Q: The target is a conserved domain protein from Rhodospirillales.

Target sequence: MRTFTIADPEDGRLTRELGVLDLPGGGRLRIGTALLPAGARIPDAGASLHAGHELSVILSGRAETESGGEAAVIGGGMVSVIPAGEPHVAVVREEMRLVYFMLEPAS

Starting minibinder: NSNNLSYEENVELIRKYAKSIKKFASEVVDFKSEDEKKAFFKKVDEIEEEYLKALEGKSNEEMRELVIEFVNKIYSLLPR

Every structure and outcome here is computed, and none comes from a binding measurement.

The first trial is F24Y, in the binder's first helix. How does it fare?

A: It ranks far lower than the starting design. Phe24 packs against the target's Glu64, Thr65, Glu66 and Val89, whereas the tyrosine variant has no reliable pose. The added hydroxyl may lack room or a hydrogen-bond partner on this strand surface.

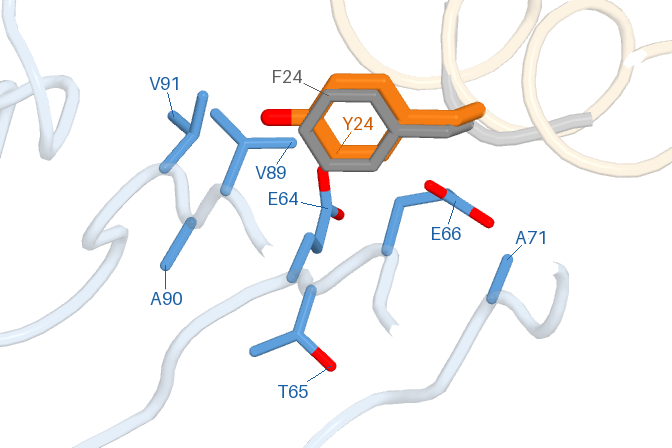
F24Y beside the target's Glu64, Thr65, Glu66 and Val89, with the old side chain gray, the new one orange and target residues blue. In every panel, a dashed line is a polar contact in that particular model; the description keeps to bonds found in a majority of the models.

Q: What about L78A, in the binder's C-terminal loop?

A: The calculation strongly disfavors it. Leu78 only grazes the target's Arg41 and Val89, yet with alanine no dependable complex emerges. Such light contacts do not explain so large a loss.

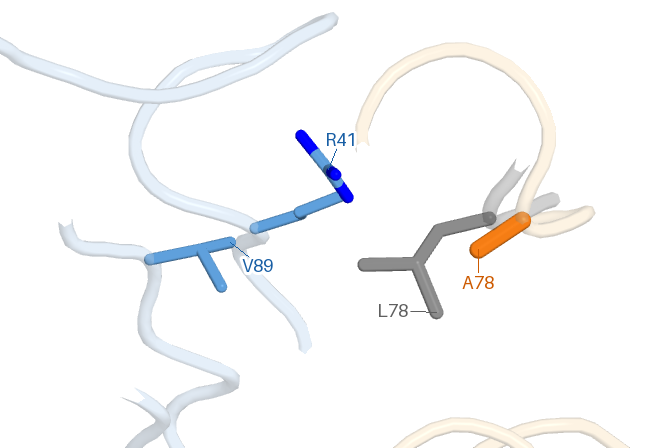
L78A with the target's Arg41 and Val89.

Q: And L78S at the same position?

A: It is far inferior by the score. Serine, small and polar, also leaves the binder's placement uncertain. Leucine's hydrophobic bulk may support the binder's own structure more than it serves the target directly.

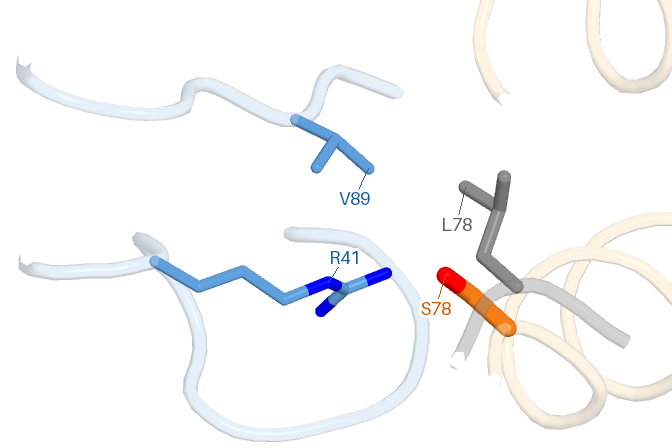
L78S near Arg41 and Val89 of the target.

Q: How does Y17K+L78Y do?

A: It ranks much lower, with no trustworthy pose. Tyr17, in the first helix, lies on the target's loop residues Gly68, Gly69 and Pro87, a surface that should suit a flat ring better than a flexible, charged lysine. Leu78 is replaced too, so the blame cannot be divided.

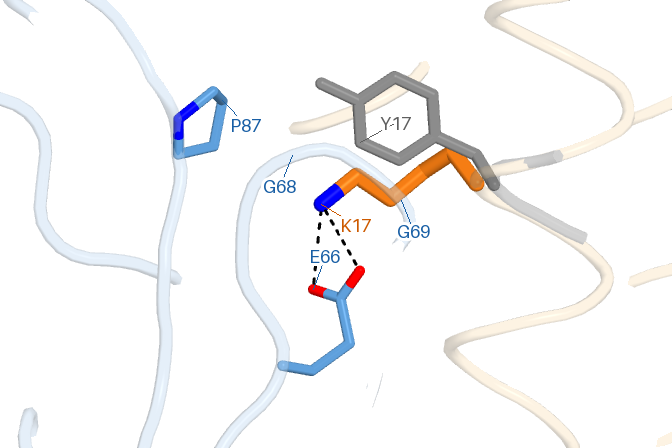
Y17K with the target's Gly68, Gly69 and Pro87.

Q: What does L78E+P79Y do in the C-terminal loop?

A: The pair is heavily disfavored. Like Leu78, the binder's Pro79 only brushes the target's Arg41. Glutamate could in principle pair with that arginine, but no credible pose appears. Losing leucine may be enough to account for this, leaving the effect of Tyr79 unknown.

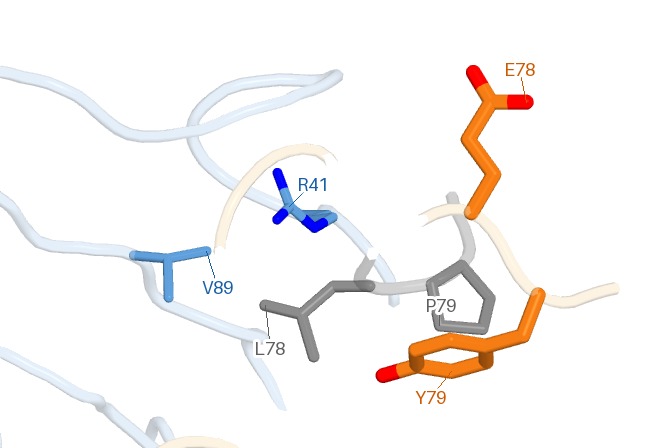
L78E+P79Y near the target's Arg41 and Val89.

Q: Next is K16E+E36D. What happens?

A: The design ranks far lower and has no settled placement. Lys16, in the first helix, rests on the target's Gly69, while Glu36, in the second, has no lasting target contact. A negative charge at 16 might be repelled by the target's nearby Glu70, though neither change is tested alone.

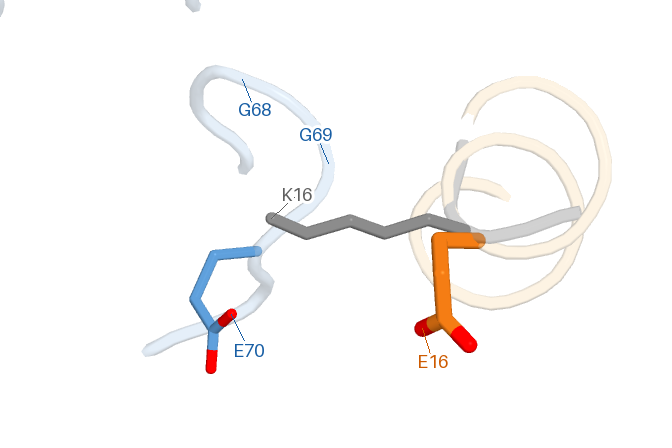
K16E laid onto the earlier design's pose, with the target's Gly68, Gly69 and Glu70.

Q: And F24E+R80K?

A: By the score it is far inferior, again without a reliable complex. The binder's terminal Arg80 only skims the target's Arg41, Asp44 and Ala45, and lysine keeps its charge. The likelier culprit is Glu24, which removes the ring and would bring a negative charge toward the target's Glu64 and Glu66.

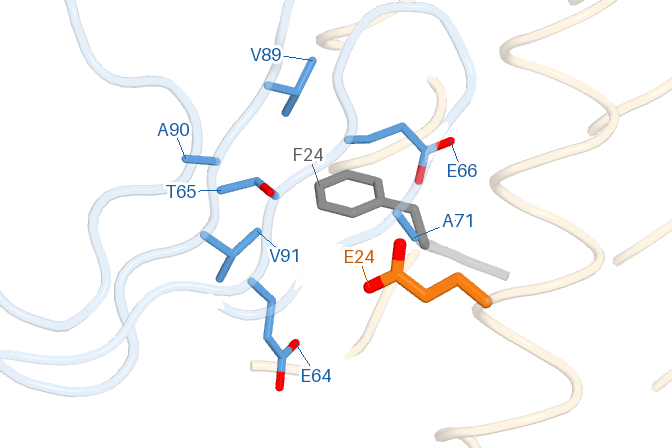
F24E with the target's Glu64, Glu66 and Val89.

Q: How does I21H+E27R, both in the first helix, compare?

A: It ranks higher and becomes the incumbent. Ile21 simply packed on the target's Glu66; His21 keeps that packing and adds hydrogen bonds, including a backbone one. Glu27 sat close to the like-charged target Glu64; Arg27 forms a salt bridge with it and retains a backbone hydrogen bond to the target's Arg93.

In the binder's third helix, Ile68, Asn72 and Tyr75 also gain contacts, while Ser20 and Lys23 in the first lose some packing. Both changes seem suited to this acidic strand, but their shares cannot be separated.

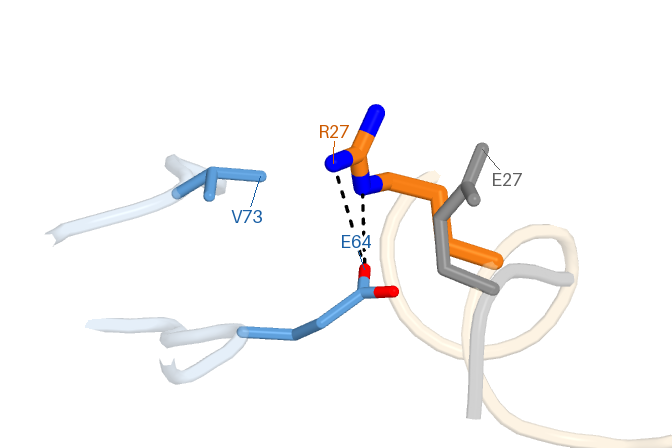
E27R with the target's Glu64 and Val73.

Q: From that incumbent, what does H21F+R27E give?

A: The calculation disfavors it by a wide margin, and no convincing pose remains. Phenylalanine cannot donate histidine's side-chain hydrogen bond to the target's Glu66, and glutamate would turn the salt bridge with Glu64 back into repulsion. The starting design docked with Glu27, so that reversal is probably not the whole explanation.

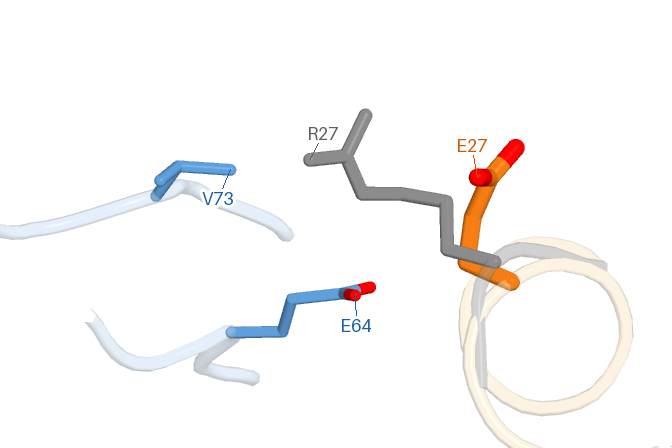
R27E beside Glu64 and Val73 of the target.

Q: What about S20K+V28R, also in the first helix?

A: It ranks far below the incumbent, with its placement unresolved. Ser20 hydrogen-bonds to the target's Glu66 and the backbone of Gly69, and Val28 packs on the target's Glu64 and Val91. Positive charge might seem welcome here, but either long side chain could crowd a place where a small one fits.

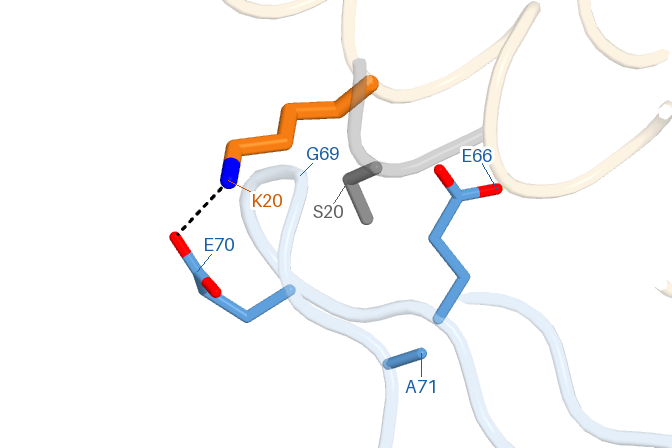
S20K with the target's Glu66, Gly69, Glu70 and Ala71.

Q: How does S2L, in the N-terminal loop, fare?

A: It is superior by the score and is carried forward. Ser2 has no steady target contact, but Leu2 packs on the target's Gly85. The binder's Arg64 also gains a hydrogen bond to that glycine's backbone, while its Lys16 loses packing on the target's Glu70. A larger nonpolar side chain apparently extends the interface onto this loop.

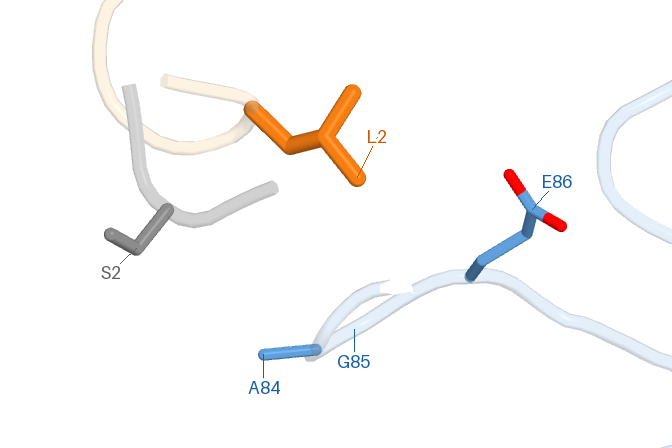
S2L with the target's Ala84, Gly85 and Glu86, the old binder laid onto the new pose.

Q: And L2K+V28I?

A: That combination ranks much lower. Lys2 makes no steady contact, and the binder's Arg64 also lets go of the target's Gly85. Ile28 packs on the target's Glu64 and Val91 as valine did, but His21 loses its packing on the target's Glu66, and Arg27 its backbone bond to Arg93. The extra methyl group may nudge the helix, although either change could be responsible.

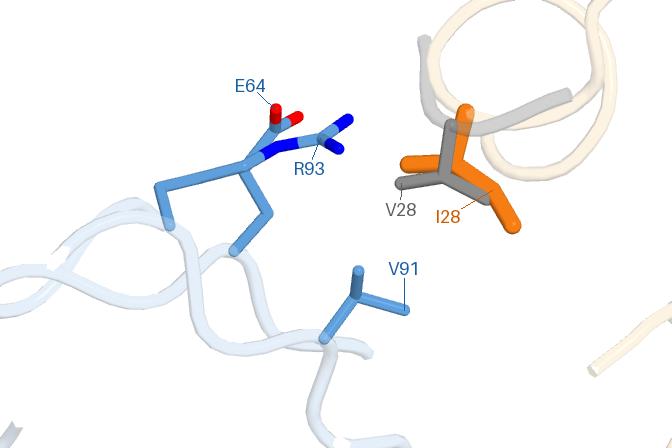
V28I with the target's Glu64, Val91 and Arg93.

Q: What does L78P do?

A: It is strongly disfavored. Leucine's faint contact with the target's Arg41 disappears. The binder's Tyr75, Ser76 and Arg80 gain hydrogen bonds, but His21, Arg27 and Tyr75 each lose a contact. This mixed exchange does not explain the size of the drop, which again suggests a structural role for Leu78.

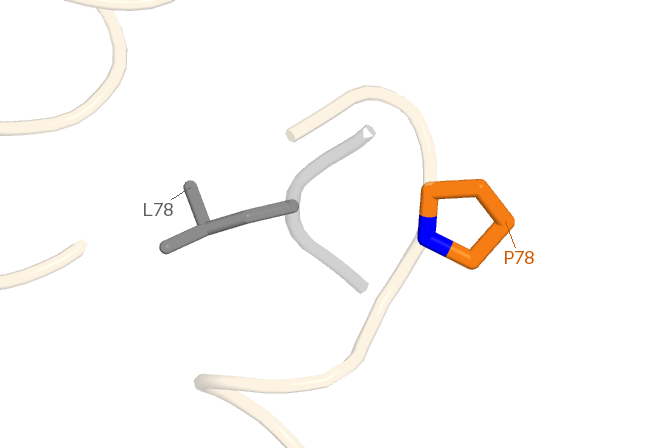
L78P, with the old binder laid onto the new pose and no target residue close enough to be drawn.

Q: How does S20R+E56K turn out?

A: It is inferior by the score. Arg20 forms a salt bridge with the target's Glu70 but gives up serine's hydrogen bonds to Glu66 and Gly69. Binder position 56, in a loop, has no steady target contact either way. The pose shifts: the binder's Val71 and Asn72 gain packing, while Leu2, Lys16 and Tyr17 lose some. As with lysine, a long side chain at 20 may disturb the close fit.

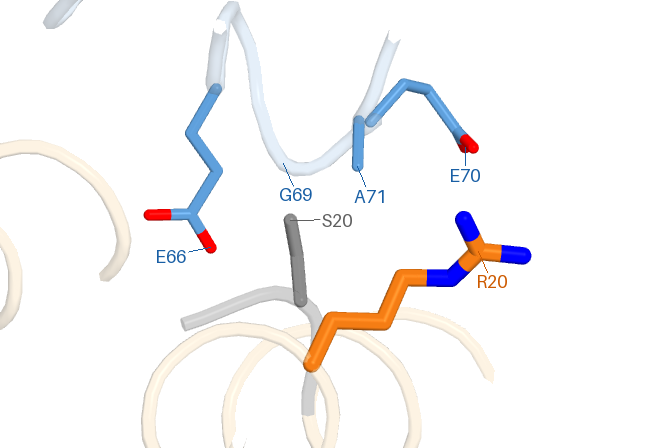
S20R with the target's Glu66, Gly69 and Glu70.

Q: And H21K by itself?

A: It ranks far lower, and the complex can no longer be modelled with confidence. His21 both packs on and hydrogen-bonds to the target's Glu66. Lysine offers a complementary charge, so the result suggests that shape and hydrogen-bond geometry matter more here than charge.

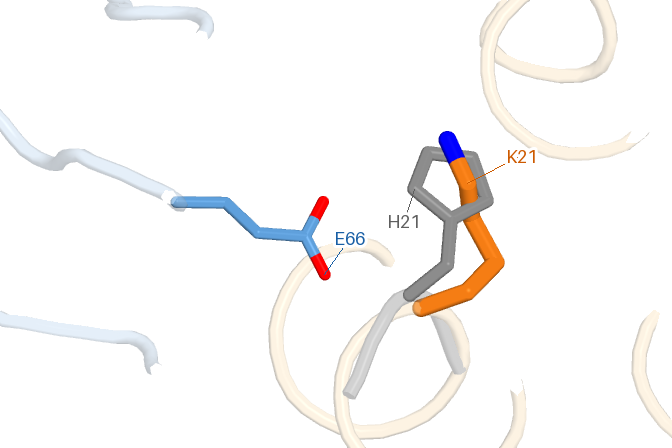
H21K beside the target's Glu66.

Q: What about N72T+Y75E, in the third helix?

A: The calculation disfavors it sharply. Asn72 hydrogen-bonds to the backbone of the target's Ala47, whereas the shorter threonine only grazes Gly46. Tyr75 packs on the target's Gly46, Ala47, Glu66, His88 and Val89. Glu75 keeps the Gly46 and Val89 packing and a backbone bond to Arg41, but puts a like charge near Glu66. The binder's Leu2 and Tyr17 lose packing too. Both changes plausibly contribute.

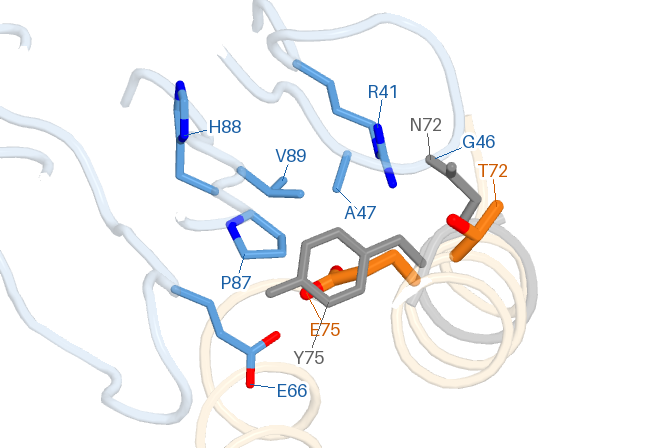
N72T+Y75E with the target's Arg41, Gly46, Ala47, Glu66 and Val89.

Q: How does K38E+S76D compare?

A: It is favored and takes over as the incumbent. In the third helix, Ser76 makes only slight contact with the target's Arg41 and Gly46; Asp76 hydrogen-bonds to the Gly46 backbone, and the binder's Asn72 gains packing there. A carboxylate is a good acceptor for an exposed loop amide. Position 38, in the second helix, has no steady target contact before or after, so Asp76 is the more visible explanation, though it is not isolated.

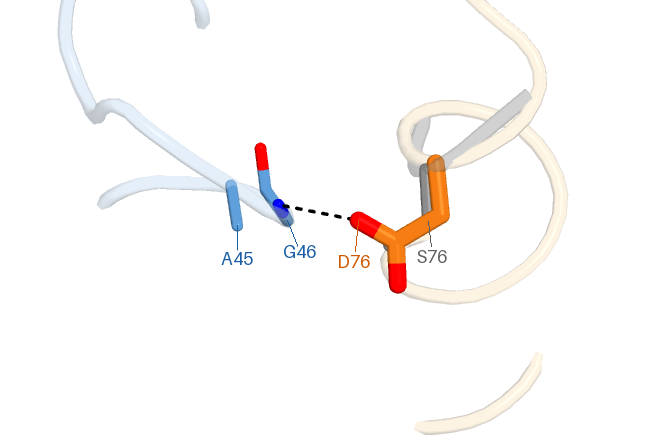
S76D with the target's Ala45 and Gly46.

Q: What does Y17N+R64Y give?

A: It ranks lower. Asn17 packs on the target's Gly69 and hydrogen-bonds to its backbone, but lacks tyrosine's contacts with Gly68 and Pro87. Tyr64, in the binder's third helix, keeps arginine's bond to the backbone of the target's Gly85. Nearby contacts rearrange, with Lys16 losing its bond to the target's Gly68. The smaller footprint at 17 is a plausible cause, but the changes are confounded.

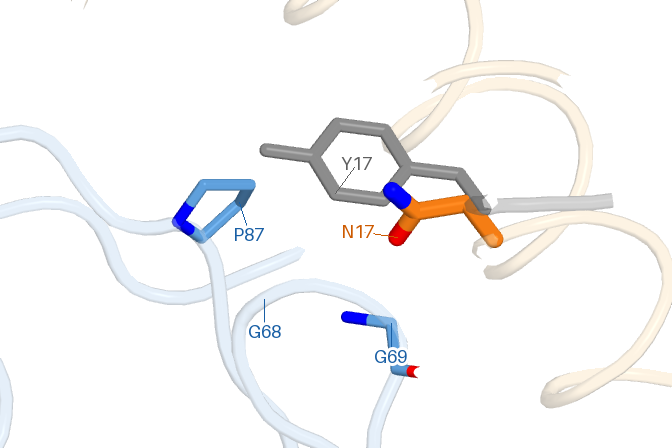
Y17N with the target's Gly68, Gly69 and Pro87.

Q: And V28S?

A: By the score it is inferior. Ser28 exchanges valine's packing on the target's Glu64 and Val91 for a hydrogen bond to Glu64 and a backbone bond to Arg93. Meanwhile, the binder's Arg27 loses its salt bridge and backbone bond to those same two residues. The new polar contacts seem to displace useful ones.

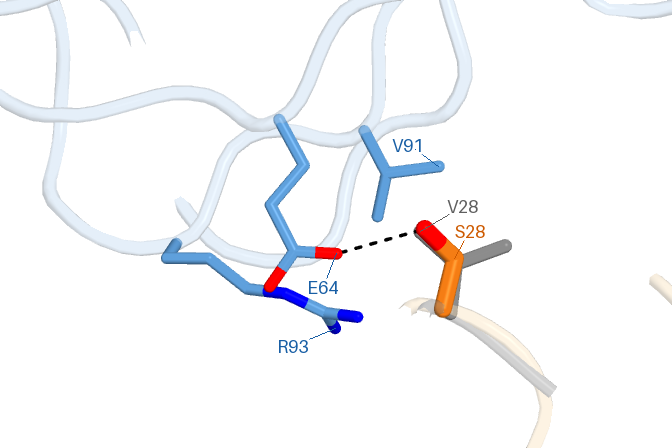
V28S with the target's Glu64, Val91 and Arg93.

Q: Which design is best overall?

A: The incumbent carrying S2L+I21H+E27R+K38E+S76D. It ranks far higher than the start and has a confidently predicted interface.

Final sequence: NLNNLSYEENVELIRKYAKSHKKFASRVVDFKSEDEKEAFFKKVDEIEEEYLKALEGKSNEEMRELVIEFVNKIYDLLPR

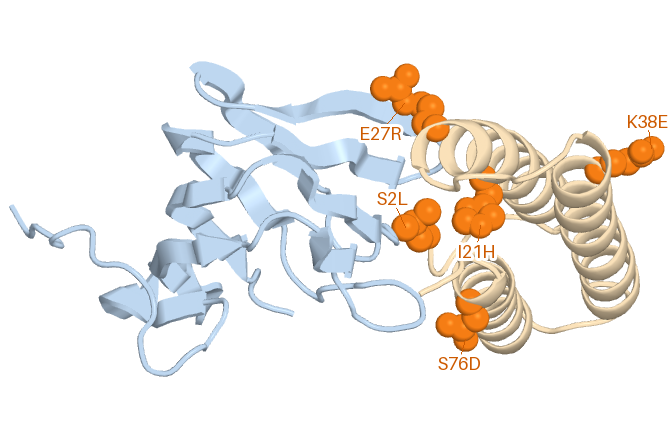
The final complex, with the target pale blue, the binder pale orange and side chains that differ from the start as orange spheres.

Q: What does this target want from a binder?

A: The predictions favor a first helix matched to the target's acidic strand: a small polar Ser20 and a hydrogen-bonding His21 at Glu66, a nonpolar Phe24 ring across the strands, a positive Arg27 at Glu64, and a compact hydrophobic Val28 against Val91.

At the target's loops, they favor packing and hydrogen bonds to the backbone. The binder's Leu2 and Arg64 meet Gly85, its Lys16 and Tyr17 cover Gly68 and Gly69, and its Asn72, Tyr75 and Asp76 engage Gly46 and Ala47, with the broad Tyr75 ring also reaching Val89. Several of these preferences rest on paired changes and are correspondingly less certain.

The predictions argue against acidic side chains facing the target's Glu64 and Glu66, long ones at binder positions 20 and 28, lysine at 21, and even an added hydroxyl on Phe24. They also favor keeping Leu78: despite its slight contact with the target, every design that replaces it ranks far lower.